Student: The target is a response regulatory domain-containing protein from the PVC group: MARILLVDDEETVLRSMGILLKGEGHTIVAIQKSDEAARLVQSESFDLLITDLRMAPVDGMQLMRLAHESHPAMPMIVISAYAADAIAEQSFATGCVAYIKKPFRIQQVIDAVRKALASSG

The starting minibinder is: SYKKKYKKLIKKFIKKMEKLIKKYKKLLSKKKLELLEEVKEFNIDNAYEQLDEIEKSGEDEDDESLKEFEKFLESDIKNFERAIKYLANDDDD

Predicted starting complex, target first:
């Protein structure tokens, strides 16, 4: 069981993935607004960040940098529609532990969460 | 064709999710049922997007790939049922 910050500007994705992850026994703090997510990662503690990259006003790369500065040991997972290898490489360089391309299966996300949490424990 | 086989697996997947919602319907508020329909549509959209990628790639399709796709859909069914049970036990409404 983990406290997960889930960030995505698509409300439907946020609700559906949030419910599916709660079904796996996690506590989900689901945030649609990226500037609110940026505030939360700097003021609260989470066991894991899951974020999309294409968001405004704070994009996912910026959010990861803020999260890493505030919580250097917190794992971060990116879920993104971007297919370019360079964006995946940049995401890993910023500190994410998994980069999941859309379209994805929910089991892929569930497995990545389990692996990320096991590594930080 | 393999395309038809993949689509048949997706239709079976949809029917299984509908059966699960029906099985638990009396334990769920109208609001929670609406949320589950949204999660079902999310899962369906993901499955068709994966089929779209297979069709666009034109890559080799074989019985092993088809079995793996079915295995992933079965995992998604298990995850979907756990989400239903979570909502059935959630006191928020």
């Amino acid at each position: 069981m983990a406290r997960i910050l889930l960030v995505d500007d698509e409300e439907t994705v946020l609700r559906s993935m949030g419910i599916l992850l709660k079904g796996e026994g996690h506590t989900i703090v689901a945030i649609q607004k990226s500037d609110e997510a940026a505030r939360l990662v700097q003021s609260e503690s989470f066991d894991l960040l899951i974020t999309d990259l294409r968001m405004a006003p704070v994009d996912g790369m910026q959010l990861m940098r803020l999260a890493h500065e505030s919580h250097p040991a917190m794992p971060m997972i990116v879920i993104s529609a971007y297919a370019a290898d360079a964006i995946a490489e940049q995401s890993f360089a910023t500190g994410c532990v998994a980069y999941i391309k859309k379209p994805f299966r929910i089991q892929q996300v569930i497995d990545a969460v389990r692996k990320a949490l096991a590594s930080s424990g | 064709s393999y395309k038809k086989k993949y689509k048949k697996l997706i239709k079976k997947f949809i029917k299984k999710m509908e059966k699960l919602i029906k099985k638990y319907k009396k334990l769920l508020s109208k609001k929670k049922l609406e949320l589950l329909e949204e999660v079902k549509e999310f899962n369906i959209d993901n499955a068709y997007e994966q089929l779209d990628e297979i069709e666009k790639s034109g890559e080799d399709e074989d019985d092993e790939s088809l079995k793996e796709f079915e295995k992933f859909l079965e995992s998604d069914i298990k995850n979907f049922e756990r989400a239903i049970k979570y909502l059935a036990n959630d006191d928020d409404d």

All complexes here are computed models, so every binding outcome is a prediction rather than a measurement.

What do Ala83Asn and Leu87Val do? Both original binder residues touch the target's Ile19, and Ala83 also meets its Leu20.

Tutor: They bring a large predicted loss, and no reliable binding arrangement emerges. Asparagine may be too large and polar for that hydrophobic spot, though the shorter valine could also contribute.

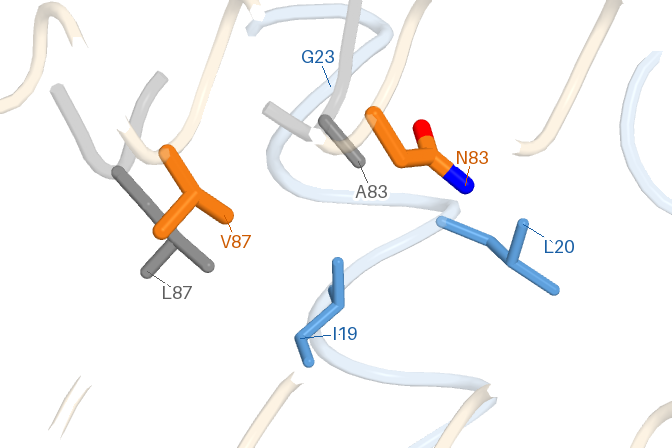
Ala83Asn and Leu87Val, old side chains gray and new ones orange, with target Ile19, Leu20 and Gly23 in blue. Each close-up shows one of several predicted models, with close polar atoms joined by dashes; the description keeps to bonds found in a majority of the models.

Student: What about Ala83Val with Leu35Met, replacing another leucine that rests on target Ile19?

Tutor: This variant ranks far worse, and its placement is uncertain. Valine is nonpolar, so crowding is a possible cause, but methionine's effect cannot be separated.

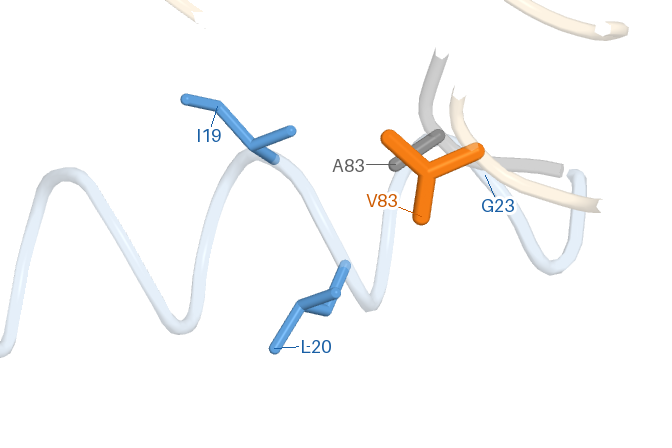
Ala83Val beside target Ile19, Leu20 and Gly23.

Student: And Glu49Gly with Gln50Ile? Both original residues touch target Pro103, while Gln50 also meets Arg105 and hydrogen-bonds to Phe104's backbone.

Tutor: Predicted binding is improved, and this becomes the template for later mutations. Ile50 lies against all three target loop residues, Gly49 only grazes Pro103, and binder Asp76 gains a hydrogen bond to target Ile106's backbone. Nonpolar packing may outweigh glutamine's lost bond, although neither mutation is tested alone.

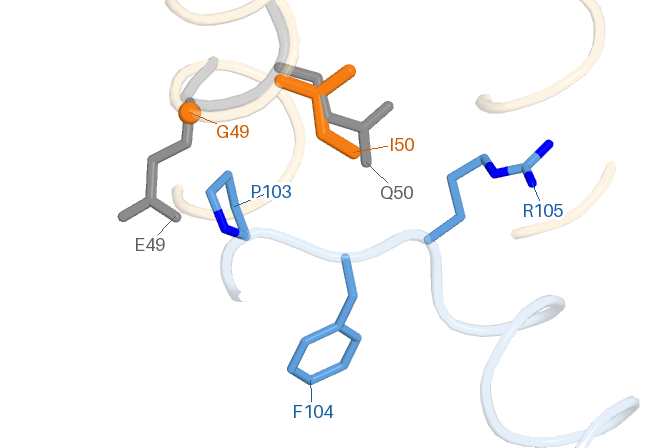
Gln50Ile and Glu49Gly with target Pro103, Phe104 and Arg105.

Student: How do Phe42Thr and Phe72Ala fare? Phe42 contacts target Val13, Ser16, Met17, Leu20, Phe104 and Ile106, and Phe72 contacts Arg105.

Tutor: The modelled interface deteriorates sharply. Thr42 reaches only Ser16, with a hydrogen bond, while Ala72 still touches Arg105. Binder Ser75 and Asp76 also lose hydrogen bonds. Uncovering the hydrophobic patch beneath Phe42 is probably the main cost.

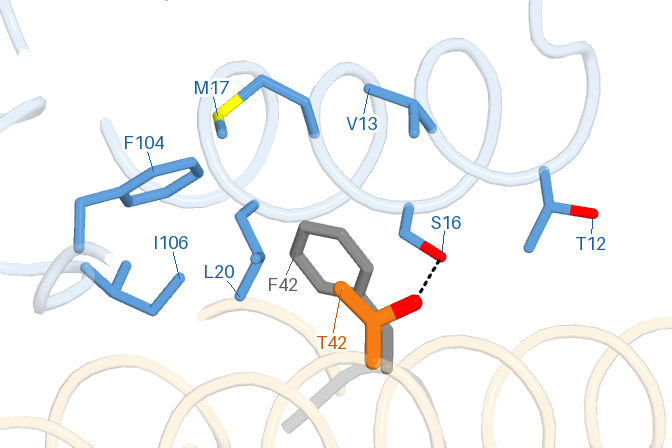
Phe42Thr with target Val13, Ser16, Met17, Leu20, Phe104 and Ile106.

Student: What of Gly49Trp and Arg82Trp? Gly49 skims target Pro103, and Arg82 forms a salt bridge with target Glu24.

Tutor: Predicted binding is greatly reduced, leaving no dependable model of the contacts. Either bulky ring may be hard to accommodate.

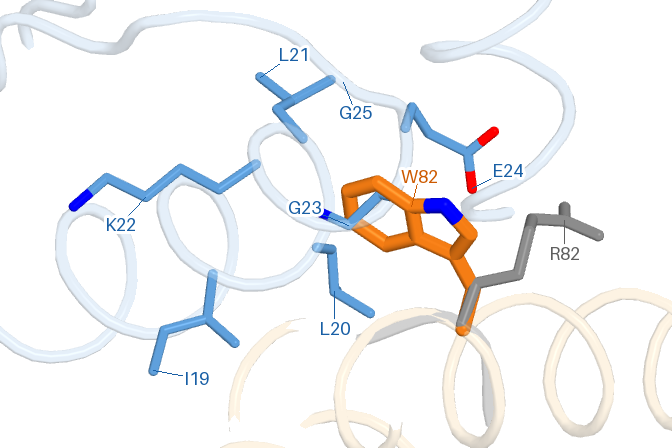
Arg82Trp laid onto the template's pose, near target Lys22, Gly23 and Glu24.

Student: Suppose Leu35Gln and Ala83Pro replace those two contacts with target Ile19?

Tutor: The pair is computed to be highly unfavorable, with no trustworthy placement. Proline may distort the binder's third helix, and glutamine is a polar substitute for a hydrophobic contact.

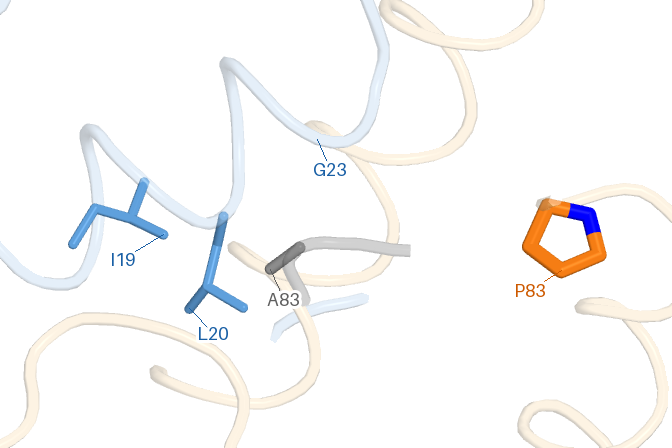
Ala83Pro laid onto the template's pose, with target Ile19, Leu20 and Gly23.

Student: And Glu38Tyr with Ser75Met? Glu38 touches target Thr12 and pairs with Arg15's charge, while Ser75 hydrogen-bonds to target Gln107.

Tutor: That variant ranks worse. Tyr38 makes a backbone hydrogen bond with target Ser16, and Met75 leans on Gln107. These probably fail to repay the lost salt bridge and serine's hydrogen bond.

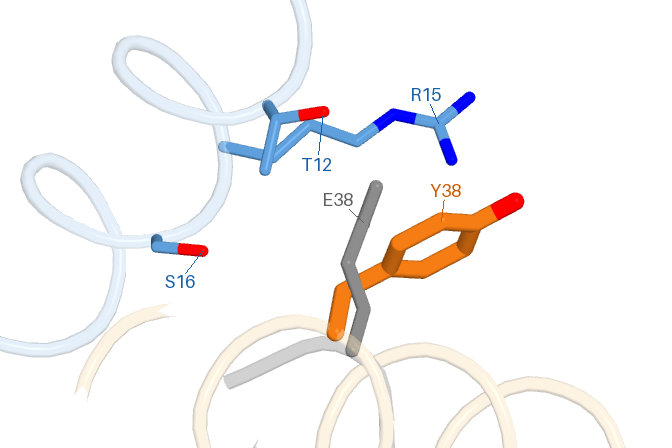
Glu38Tyr with target Thr12, Arg15 and Ser16.

Student: What happens with Asn46Gln and Phe72Gly? Asn46 hardly reaches target Pro103, Phe104 and Ile106, and Phe72 rests on Arg105.

Tutor: There is a predicted gain, and both mutations join the template. Gln46 meets Phe104 and hydrogen-bonds to its backbone, while Gly72 nearly loses Arg105. Binder Asp76 gains a bond to target Gln107's backbone as Ser75 loses its bond to that residue. Glutamine's extra reach plausibly helps, though its contribution is not isolated.

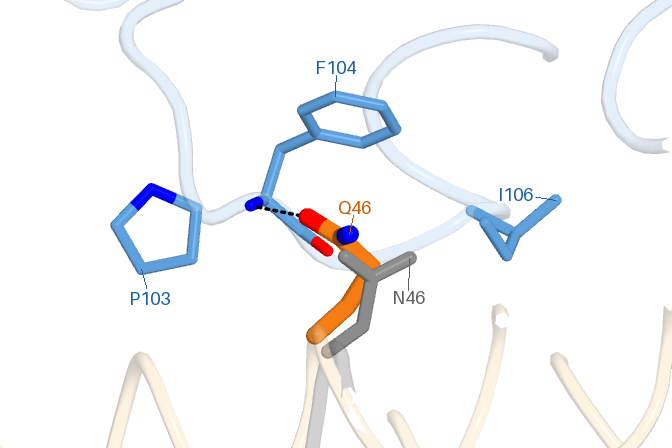
Asn46Gln beside target Pro103, Phe104 and Ile106.

Student: How about Gly72Ser and Arg82Lys, changing that glycine near target Arg105 and the partner of target Glu24?

Tutor: Predicted binding is essentially unchanged, so the template stays. Lys82 keeps the salt bridge, as its charge would suggest. Ser72 touches Arg105 and binder Asp76 forms a salt bridge with it, without evident benefit.

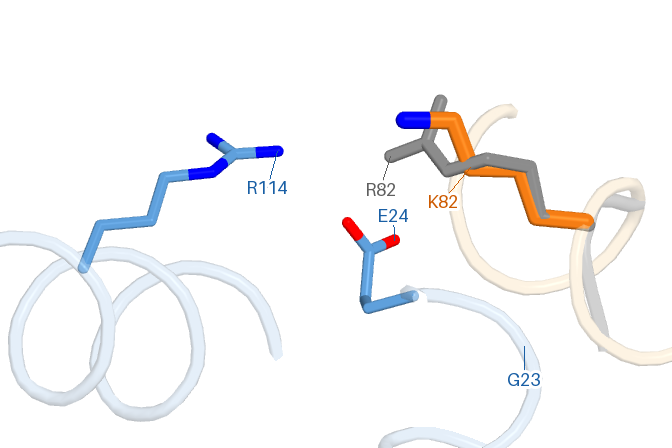
Arg82Lys with target Gly23, Glu24 and Arg114.

Student: And Val39Tyr with Asp76Phe? Val39 sits against target Ser16, Ile19 and Leu20, while Asp76 touches target Ile106 and bonds to Gln107's backbone.

Tutor: The predicted loss is large, and no convincing complex forms. Tyrosine may overfill valine's space, and phenylalanine's side chain cannot supply aspartate's hydrogen bond.

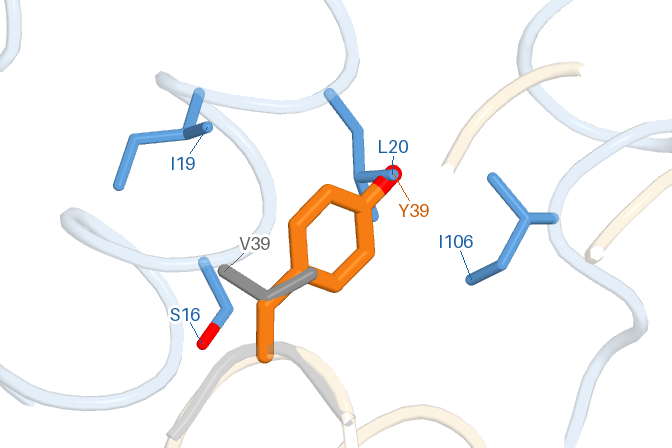
Val39Tyr laid onto the template's pose, with target Ser16, Ile19, Leu20 and Ile106.

Student: What about Glu53Asp, at a contact with target Pro103, plus Ala83Val, facing target Ile19 and Leu20?

Tutor: It ranks far worse. Both residues keep their partners, but binder Arg82 loses its packing against target Glu24 and approaches the target's positive Arg114. Valine's extra bulk may shift the helix.

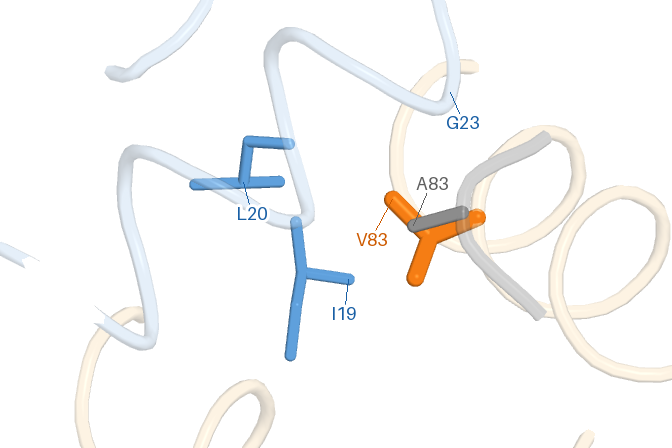
Ala83Val against target Ile19, Leu20 and Gly23.

Student: What do Asn79Asp and Phe80Leu do? Asn79 hydrogen-bonds to target Gln107 and touches Ile110, while Phe80 brushes target Leu20.

Tutor: Predicted binding is reduced. Asp79 keeps Ile110 but loses the hydrogen bond and sits near target Glu24, suggesting charge repulsion. Leu80 remains marginal to the interface.

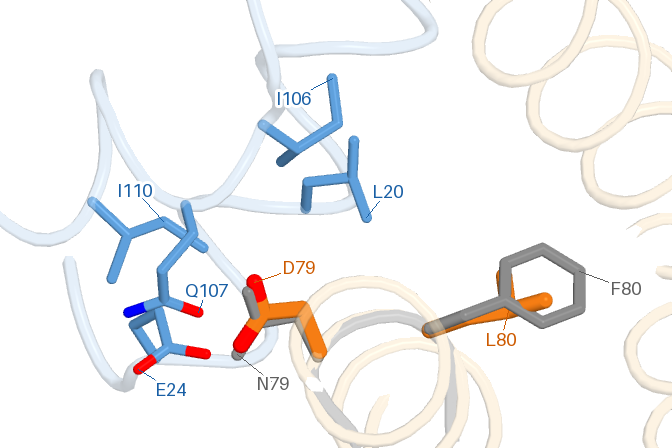
Asn79Asp and Phe80Leu with target Leu20, Glu24, Gln107 and Ile110.

Student: And Asn43Leu with Asp91Pro? Asn43 grazes target Leu20 and Ile106, and Asp91, in a binder loop, has no lasting target contact.

Tutor: The modelled interface improves, and both enter the template. Leu43 still only grazes those residues, and Pro91 makes no stable contact. Binder Ser75 regains its bond to target Gln107 and binder Asn79 meets Ile106, but other packing is lost. The contacts do not clearly explain the gain.

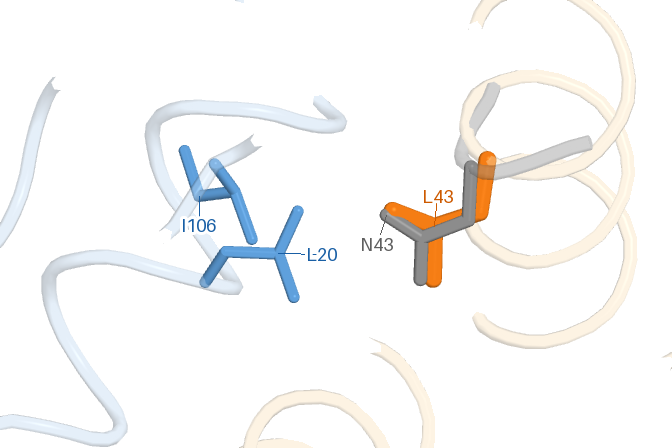
Asn43Leu near target Leu20 and Ile106.

Student: How about Lys26Ser, which replaces a residue outside the interface, with Glu53Asp at target Pro103?

Tutor: The variant ranks about the same and is not kept. Ser26 stays clear of the target, and Asp53 retains Pro103. This tolerance points to Ala83Val as the culprit in its earlier pairing with Glu53Asp.

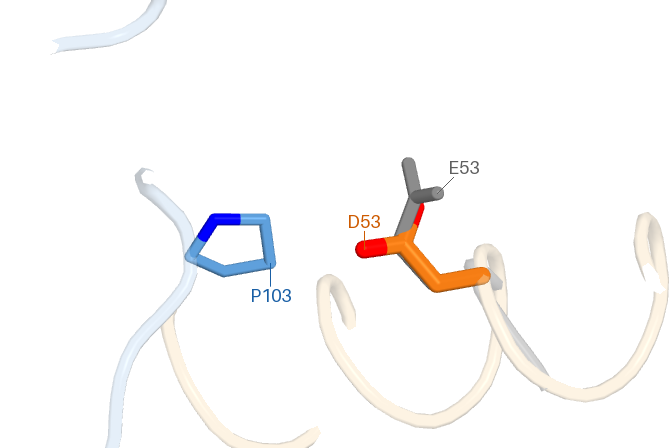
Glu53Asp beside target Pro103.

Student: What of Phe42Trp, on the patch around target Leu20 and Phe104, and Arg82Gln, at the salt bridge to target Glu24?

Tutor: Together they are computed to be roughly neutral, so the template stands. Trp42 covers target Ser16, Leu20 and Phe104 but gives up Val13 and Met17, and Gln82 loses the salt bridge. Another aromatic ring apparently serves, and the bridge may be dispensable, unless opposing effects cancel.

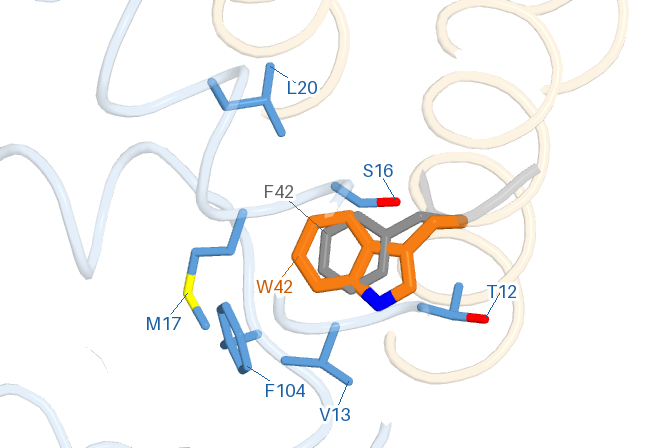
Phe42Trp with target Val13, Ser16, Met17, Leu20 and Phe104.

Student: And Lys3Pro with Glu53Asp? Lys3 has no regular target partner, while Glu53 touches target Pro103.

Tutor: Predicted binding is about unchanged, and neither is carried forward. Pro3 remains outside the interface, Asp53 keeps Pro103, and binder Leu43 settles against target Ile106. Either acidic side chain seems adequate at position 53.

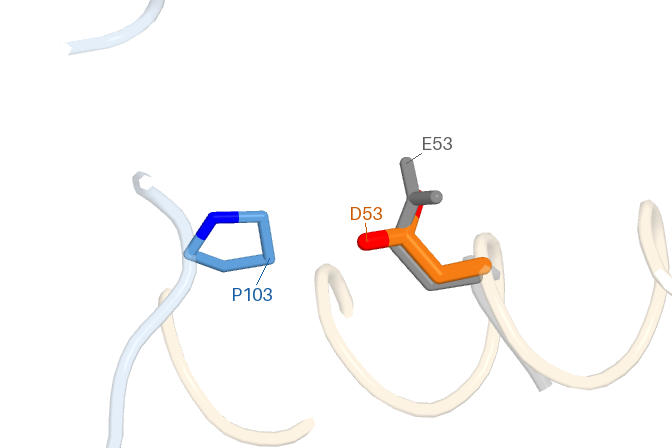
Glu53Asp with target Pro103.

Student: Which design ranks best overall?

Tutor: The template carrying Asn43Leu, Asn46Gln, Glu49Gly, Gln50Ile, Phe72Gly and Asp91Pro, whose predicted binding is far better than the starting design's: SYKKKYKKLIKKFIKKMEKLIKKYKKLLSKKKLELLEEVKEFLIDQAYGILDEIEKSGEDEDDESLKEFEKGLESDIKNFERAIKYLANDPDD

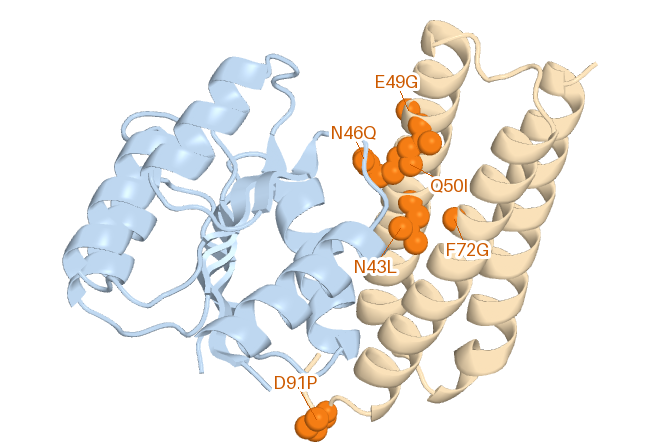
The final complex, target pale blue and binder pale orange, with side chains that differ from the start as orange spheres.

Student: What does this target want from a binder?

Tutor: The predictions favor closely fitted nonpolar side chains over target Ile19, Leu20 and Phe104: an aromatic ring at binder position 42, compact Val39 and tiny Ala83, flanked by Leu35 and Leu87. Along the target's Pro103 to Arg105 loop, they favor binder Ile50 for packing and Gln46 for reaching the backbone, each introduced alongside a glycine.

Around that core, the favored designs keep binder Glu38 paired with target Arg15, and neutral Asn79 bonded to target Gln107, with small, polar Ser75 nearby. Binder positions 53, 72 and 82 allow some variation.

Because mutations come in pairs, individual cautions are inferences. Still, the predictions argue against enlarging binder position 83, losing the ring at 42, placing negative charge at 79, or adding bulky aromatics at 38, 39, 49, 76 or 82.